Side-chain replacements in a nanobody against an ArsR family regulator

The target was an ArsR family transcriptional regulator from unclassified Candidatus Bathyarchaeota, or possibly one domain of it: MKITIDDEILAIYEDLPEVFKLGDVRERIKKKIPLPTLHVNLERMIKVGLISRIEIPNKKTRRYHRNFKNLKEWFEVCVVKPLKEKRKEETIKV

The starting binder was a nanobody (VHH): EVQLVESGGGLVQPGGSLRLSCAASGFTFDNYVMAWFRQAPGKEREGVSGIFSDVGFTYYADSVKGRFTISSDNAKNTVYLQMNSLRPEDTAVYYCARVDYDTTGSGPTAKKSYWGKGTLVTVSS

In silico complex, binder last:
Amino acid sequence: MKITIDDEILAIYEDLPEVFKLGDVRERIKKKIPLPTLHVNLERMIKVGLISRIEIPNKKTRRYHRNFKNLKEWFEVCVVKPLKEKRKEETIKV
Amino acid sequence: EVQLVESGGGLVQPGGSLRLSCAASGFTFDNYVMAWFRQAPGKEREGVSGIFSDVGFTYYADSVKGRFTISSDNAKNTVYLQMNSLRPEDTAVYYCARVDYDTTGSGPTAKKSYWGKGTLVTVSS
């Protein structure tokens, strides 16, 4: 029952502008994803930390920030680096 | 208290398969990245794979892509690493880890990290 992040959207992640709109995603994927489902995919990408929502007062069009150059950078910044730093701390503490 | 216990390591021939398990206790997988790392003799510990099971997101290092599969069974609070087509260079101690995930900021941040004690995988004729 879980909706995962669509693999085609992940494949075009590094091709997105640093600041982008929902339309930028739609024009880069081949399959047609219904608008509600696309919004869910973007929300899941926010939760993972791949993108951030940009809040613009009185603007109707949502903006997003692409946080990393590619998925490899996400893994290095969000997983690898923090774990290496905390591993040293936890080992010494024991 | 948080504990991570790896199992499933052993001696295997090149081309063989092993399945590693990481049993977690003291927390549920919500809002955490679970990851596998490995450390070969004389080398720095390196990231192998990660899973954010809440949103179904997985990642693999280039060296293992297509051969290793990370998965989770959240009901059993266990993460798995299925390792196929094993090579001698996969020989290492494999560690399970948890990365805390702060969703309140403008991106991912780790607050705390926990490691298991590791399980040895030896790929040799």

The site was mostly helical and largely hydrophobic. The binder's CDR2 lay across a patch formed by the target's Ile5, Leu10, Val48, Leu50, Leu71, Trp74 and Phe75, bordered by the basic Arg44 and Lys47. CDR3 and several framework residues covered a helical stretch of the target that included Cys78, Val79, Pro82 and Leu83. Numbering here is sequential along each chain and follows no antibody scheme.

All structures and outcomes were computed, and none was tested experimentally. Each candidate was built on the best design so far, and its replacements were kept only if it improved on that design.

The first candidate, Val55Ile/Tyr101Phe, was predicted to be a worse binder than the starting design. In CDR2, Val55 had rested against the target's Arg44, Lys47 and Val48, but the pose shifted and isoleucine met Asp7 and Leu10 instead. In CDR3, phenylalanine made broader hydrophobic contact but lacked the hydroxyl through which Tyr101 had bonded to the backbone of target Val48. This candidate alone could not separate the two effects.

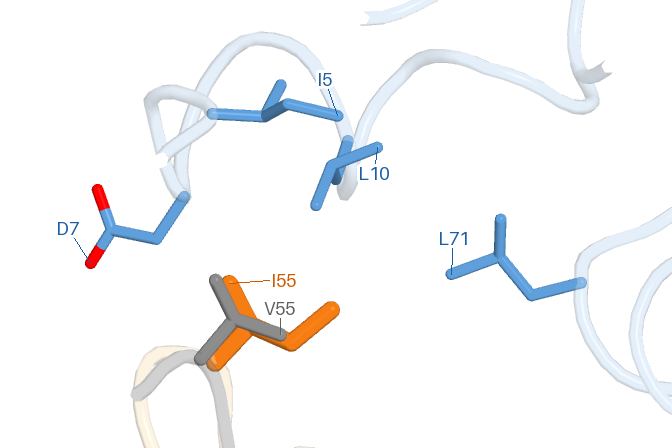
Val55Ile near target Ile5, Asp7, Leu10 and Leu71, with the old binder laid onto the new pose, the old side chain gray, the new one orange and target residues blue. Each close-up shows one of several predicted models, with close polar atoms joined by dashes; a bond that most other predictions lack is treated as absent in the text.

After Gly56Arg/Tyr59Leu, both in CDR2, the predicted affinity was far lower. Gly56 had only grazed target Thr4, whereas Tyr59 had lain against target Leu71, Lys72 and Phe75. The variant could not be placed reliably, so I can only infer that leucine covered less than the ring had, or that arginine was awkward in a glycine's place.

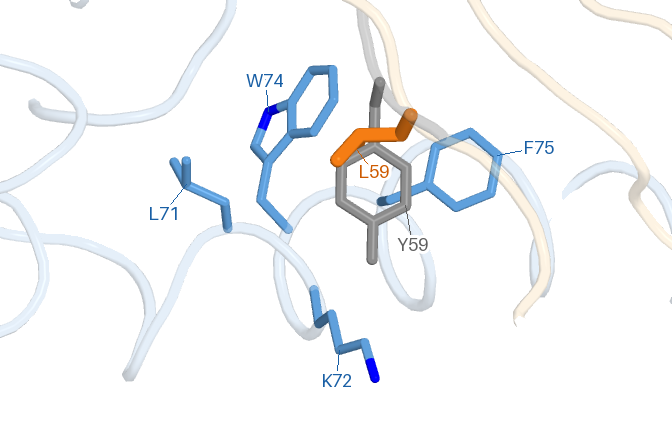
Tyr59Leu beside the target's Leu71, Lys72, Trp74 and Phe75.

With Phe57His/Pro108Glu, the modelled hold on the target was far looser, and no dependable pose emerged. Phe57 in CDR2 had nestled among target Ile5, Leu10, Val48, Leu50 and Trp74, while Pro108 in CDR3 had touched target Gly49 and Cys78. Both replacements brought polar groups to nonpolar surfaces, where shedding their water would probably have been costly.

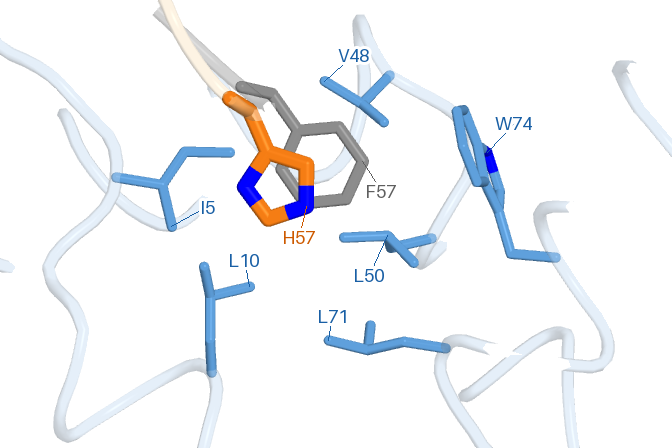
Phe57His among target Ile5, Leu10, Val48 and Trp74, with the variant laid onto the earlier pose.

Phe57His/Tyr101His was predicted to be a far worse binder, with no trustworthy placement. Histidine is smaller and more polar than the phenylalanine at 57, and it was probably too short to reproduce the bond from Tyr101 to the backbone of target Val48. Suspicion fell on the recurring Phe57His, although neither pairing isolated it.

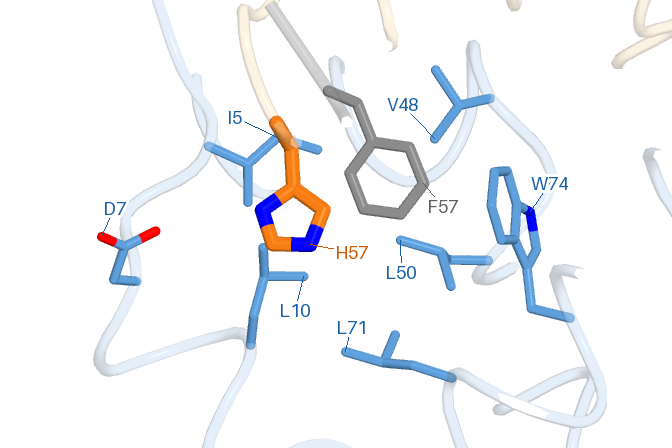
Phe57His with the target's Ile5, Asp7, Leu10, Leu50 and Trp74.

After Tyr101Phe alone, the computed affinity was lower. The ring still lay against target Val48 and also met Trp74, but its hydrogen bond to the backbone was gone, as was the bond from binder Asn31 to target Lys47. Extra hydrophobic contact apparently did not make up for the missing hydroxyl.

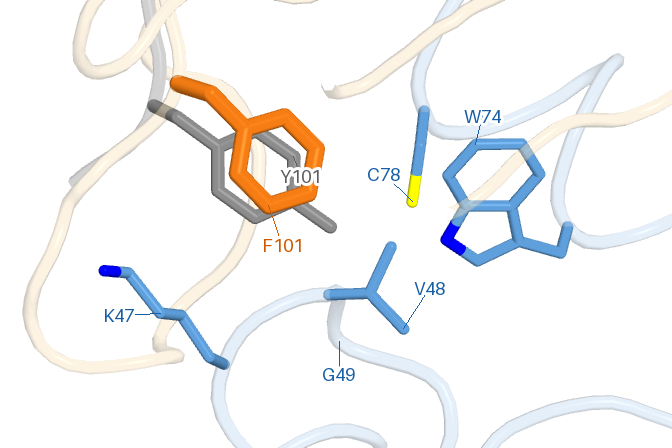
Tyr101Phe near the target's Lys47, Val48, Trp74 and Cys78.

Lys111Ser, in CDR3, left the predicted hold neither firmer nor looser, and it was not kept. Lys111 had bonded through its backbone to target Lys86, whereas serine only brushed target Pro82. Neither that bond nor the lysine's charge seemed to contribute much.

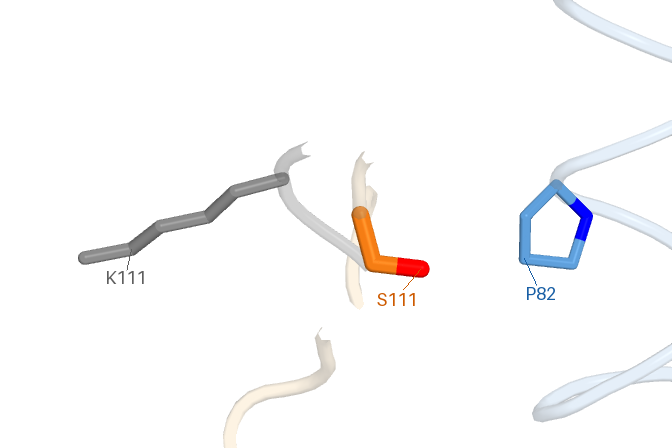
Lys111Ser next to the target's Pro82.

The Tyr59Met candidate was modelled as a worse binder than the best design so far, which was still the start. Tyrosine had spanned target Leu71, Lys72 and Phe75, and with methionine the pose became uncertain. Methionine is hydrophobic but narrow and flexible, which suggested that this surface preferred a broad, rigid ring.

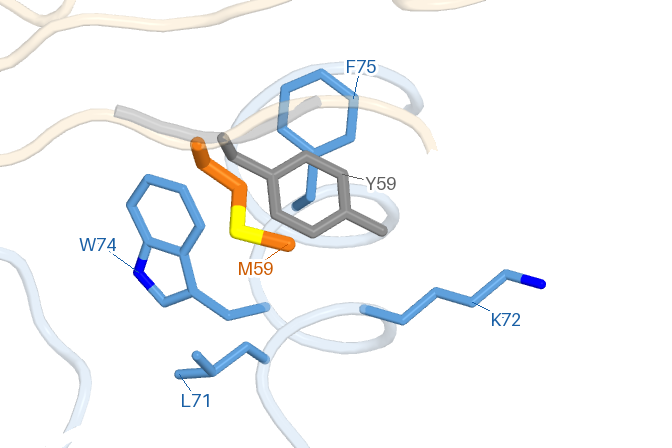
Tyr59Met alongside target Leu71, Lys72, Trp74 and Phe75.

After Asp54Leu, in CDR2, the expected affinity was far lower. Aspartate had formed a salt bridge with target Lys47, along with a backbone hydrogen bond to target Arg44. Leucine is similarly branched but uncharged, and the variant found no convincing pose. The likeliest cause was the loss of an acidic partner for the site's basic edge.

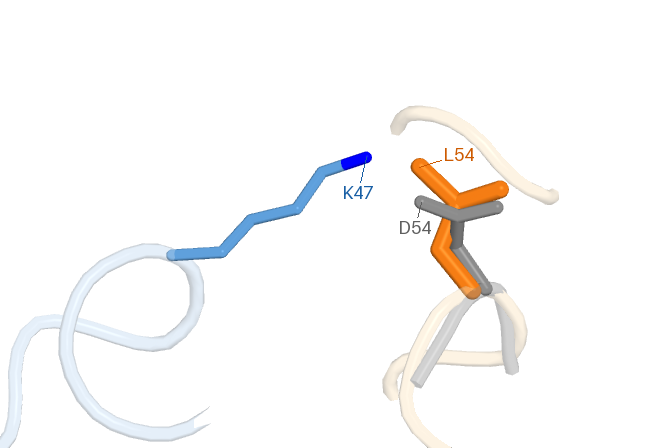
Asp54Leu beside target Lys47, with the variant superimposed on the earlier pose.

Arg98Pro, at the base of CDR3, made the modelled hold far looser and left the complex ill defined. Arginine had scarcely reached target Leu83, so direct contacts did not explain the result. Proline restricts the backbone and removes an amide hydrogen, and it may have distorted the strand leading into the loop.

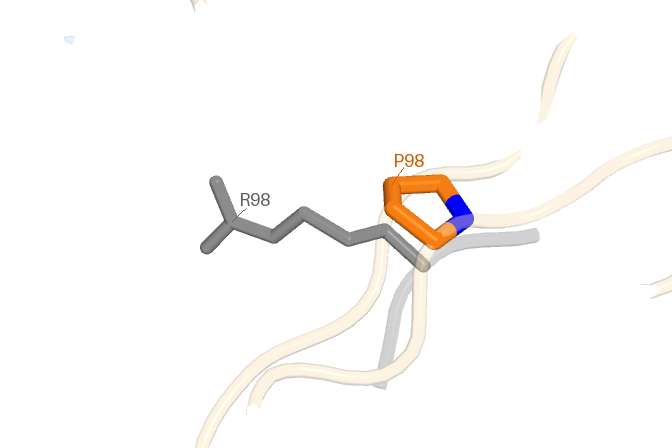
Arg98Pro, with no target residue near enough to be drawn.

Val99Ile, also in CDR3, gave a better predicted binder and was carried forward. Isoleucine sat against target Val79 and Leu83, just as valine had, and its extra carbon presumably filled the space more snugly. Elsewhere, binder Tyr101 now bonded to the backbone of target Cys78, and binder Val55 gained a backbone-to-backbone bond with target Thr4 and contact with Ile5.

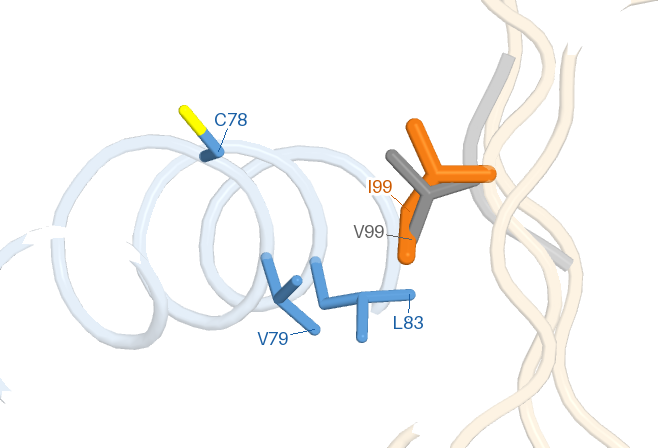
Val99Ile facing the target's Cys78, Val79 and Leu83.

After Phe29Leu/Ile99Val, the computed affinity was lower than that of the Ile99 design. Position 29, in CDR1, made no consistent target contact with either side chain. The restored valine touched target Leu83 but no longer Val79, and the new bonds to target Thr4 and Cys78 disappeared. That fitted a preference for isoleucine at 99, though Phe29Leu may have contributed.

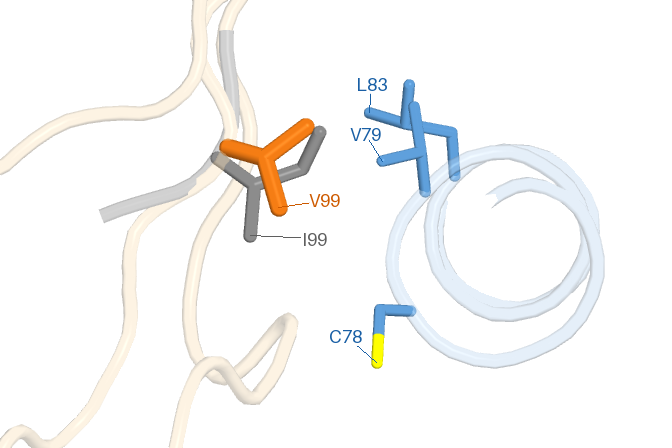
Ile99Val beside target Cys78, Val79 and Leu83.

With Phe52Glu/Asp54Asn in CDR2, the predicted hold was far looser, and the binder could not be positioned with confidence. Phe52 had leaned on target Val48, a poor neighbour for a carboxylate, and neutral asparagine could not preserve the salt bridge to target Lys47. The loop's net charge was unchanged, which suggested that the placement of charged and hydrophobic groups mattered.

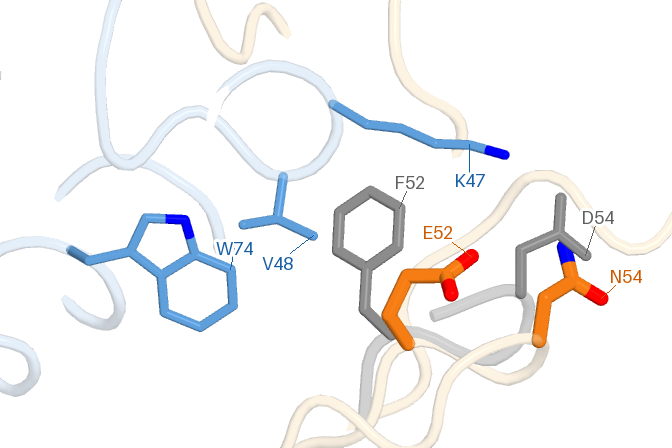
Phe52Glu/Asp54Asn near target Lys47, Val48 and Trp74, with the variant laid onto the earlier pose.

Phe29Ser/Phe57Ile was computed to be a worse binder. Isoleucine at 57 retained target Ile5, Leu10 and Trp74 but lost Val48 and Leu50, so it seemed too small for the patch. Binder Asn31 also lost its bond to target Lys47. Position 29 stayed off the interface, although serine there could have unsettled CDR1.

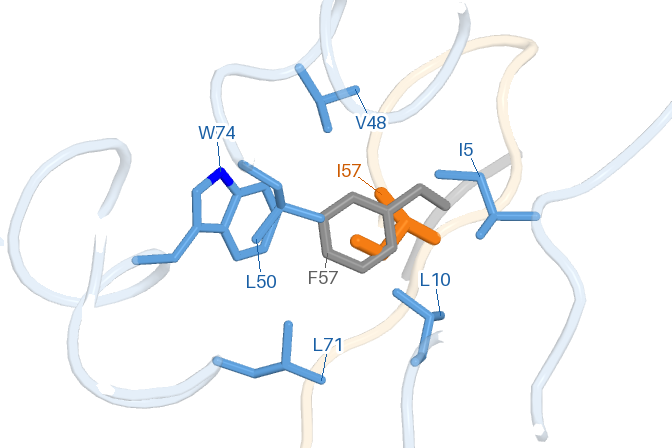
Phe57Ile among the target's Ile5, Leu10, Val48, Leu50 and Trp74.

After Phe52Gly/Val55Ile, the predicted affinity was far lower, and no reliable pose remained. Glycine removed the ring that had covered target Val48 and probably made CDR2 floppier. Isoleucine added bulk where valine had already fitted among target Ile5, Arg44, Lys47 and Val48. Either replacement could have been responsible.

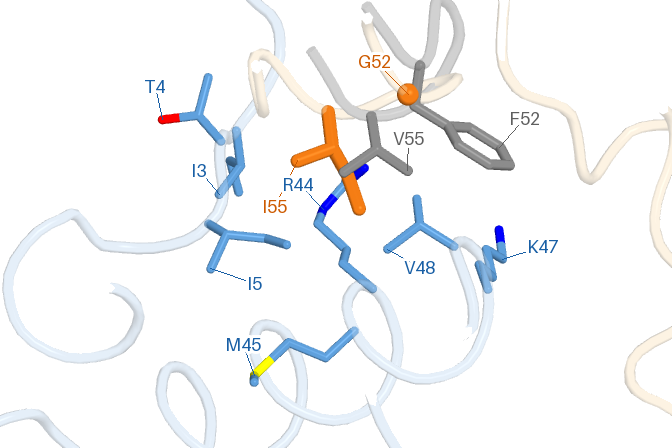
Phe52Gly/Val55Ile with the target's Thr4, Ile5, Arg44, Lys47 and Val48.

Judged against the best design so far, Ala110Pro in CDR3 had about the same modelled hold, so alanine stayed. Both side chains rested on target Pro82. Binder Arg45 lost contact with target Arg87, and binder Val55 with target Ile5 and Lys47, at no evident net cost.

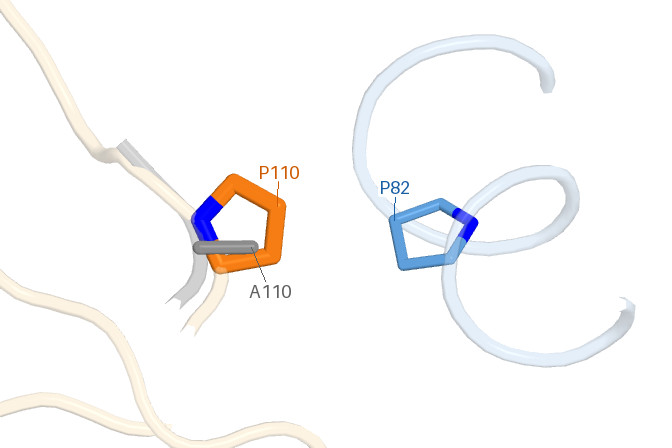
Ala110Pro next to target Pro82.

Tyr101Val/Ser106Gly, both in CDR3, gave a worse predicted binder. Valine could not make the tyrosine's hydrogen bond and only skimmed target Val48 and Cys78, while glycine gave up a marginal contact with target Ser52. The pose shifted, drawing the binder's framework Phe37 off target Val79 and Val80. New interactions, including a salt bridge from binder Glu44 to target Lys84, apparently did not compensate.

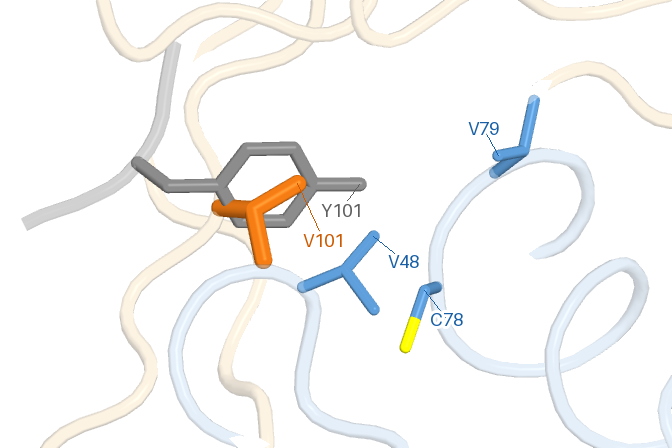
Tyr101Val near the target's Val48, Cys78 and Val79.

After Ser53Ala/Pro108Leu, the predicted affinity was higher, and both replacements were kept. Position 53, in CDR2, had no persistent target contact before or after. Proline at 108 had been lying on target Val48 and Gly49, and leucine covered Gly49 and Cys78. A few contacts elsewhere were lost, including the hydrogen bond from binder Trp115 to the backbone of target Leu83. Better hydrophobic packing by leucine was plausible, but alanine might equally have helped by shaping CDR2.

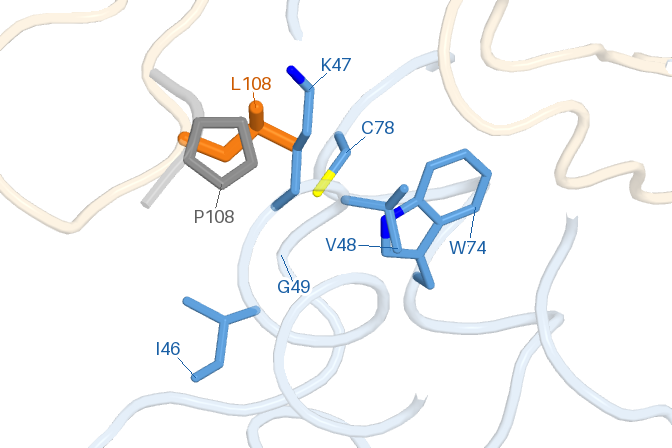
Pro108Leu beside the target's Val48, Gly49, Trp74 and Cys78.

Against this new best design, Thr104Ser left the computed hold essentially unchanged and was not adopted. Neither side chain at this CDR3 position engaged the target steadily, so the lost methyl group probably had little to do there.

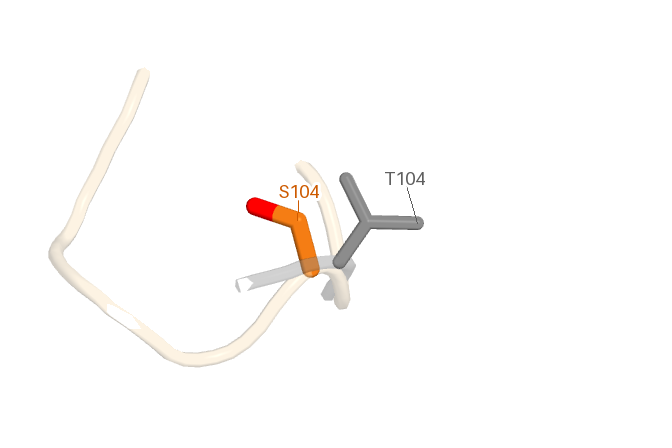
Thr104Ser, with no target residue close enough to appear.

Asp54Tyr/Tyr59Leu was predicted to be a far worse binder, with no well-defined pose. It removed both the charge that had paired with target Lys47 and the ring that had covered target Leu71, Lys72 and Phe75. The earlier single replacements at these positions suggested that both losses mattered, although their shares could not be separated.

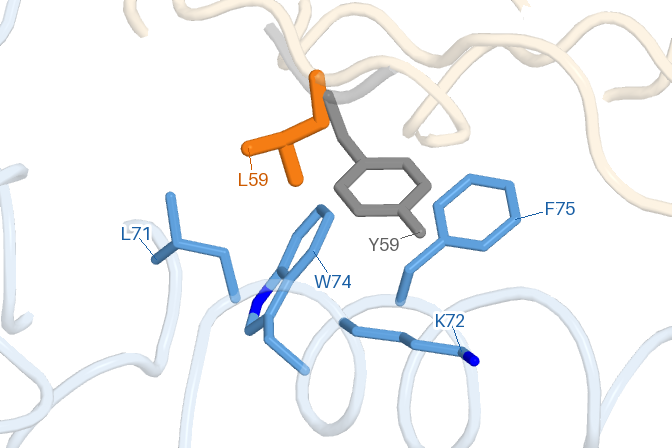
Tyr59Leu near target Leu71, Lys72, Trp74 and Phe75, with the variant superimposed on the earlier pose.

The best design overall carried Ser53Ala/Val99Ile/Pro108Leu. It was predicted to bind far better than the start, although its modelled interface was only moderately confident.

Its sequence was: EVQLVESGGGLVQPGGSLRLSCAASGFTFDNYVMAWFRQAPGKEREGVSGIFADVGFTYYADSVKGRFTISSDNAKNTVYLQMNSLRPEDTAVYYCARIDYDTTGSGLTAKKSYWGKGTLVTVSS

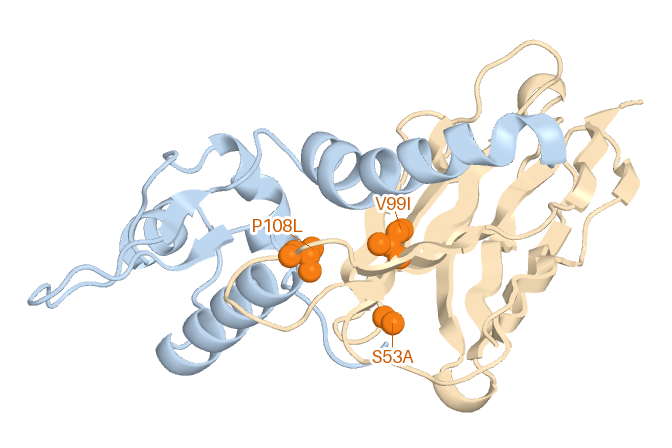
The whole final complex, with the target pale blue, the binder pale orange and the side chains that differ from the start as orange spheres.

Taken together, the predictions favored a binder that filled the target's hydrophobic surface and secured it with a few specific polar interactions. In CDR2, that meant aromatic rings at 57, among target Ile5, Leu10, Val48, Leu50 and Trp74, and at 59, across target Leu71, Lys72 and Phe75, with an acidic residue at 54 facing target Lys47. The binder's Phe52 and Val55 also seemed worth keeping, although they, like Phe57, were changed only in pairs.

In CDR3, the predictions favored isoleucine over valine at 99, against target Val79 and Leu83, and a tyrosine at 101 whose hydroxyl could reach the target's backbone. Leucine at 108, over target Gly49 and Cys78, was favored together with alanine at 53. The framework's Phe37 and Trp115, never varied, completed the cover around target Leu83, while binder positions 104, 110 and 111 tolerated the replacements tried. The changes to avoid, by these predictions, were neutralizing Asp54, shrinking the interface's aromatic side chains, putting polar or charged groups on the hydrophobic patch, and introducing proline at 98.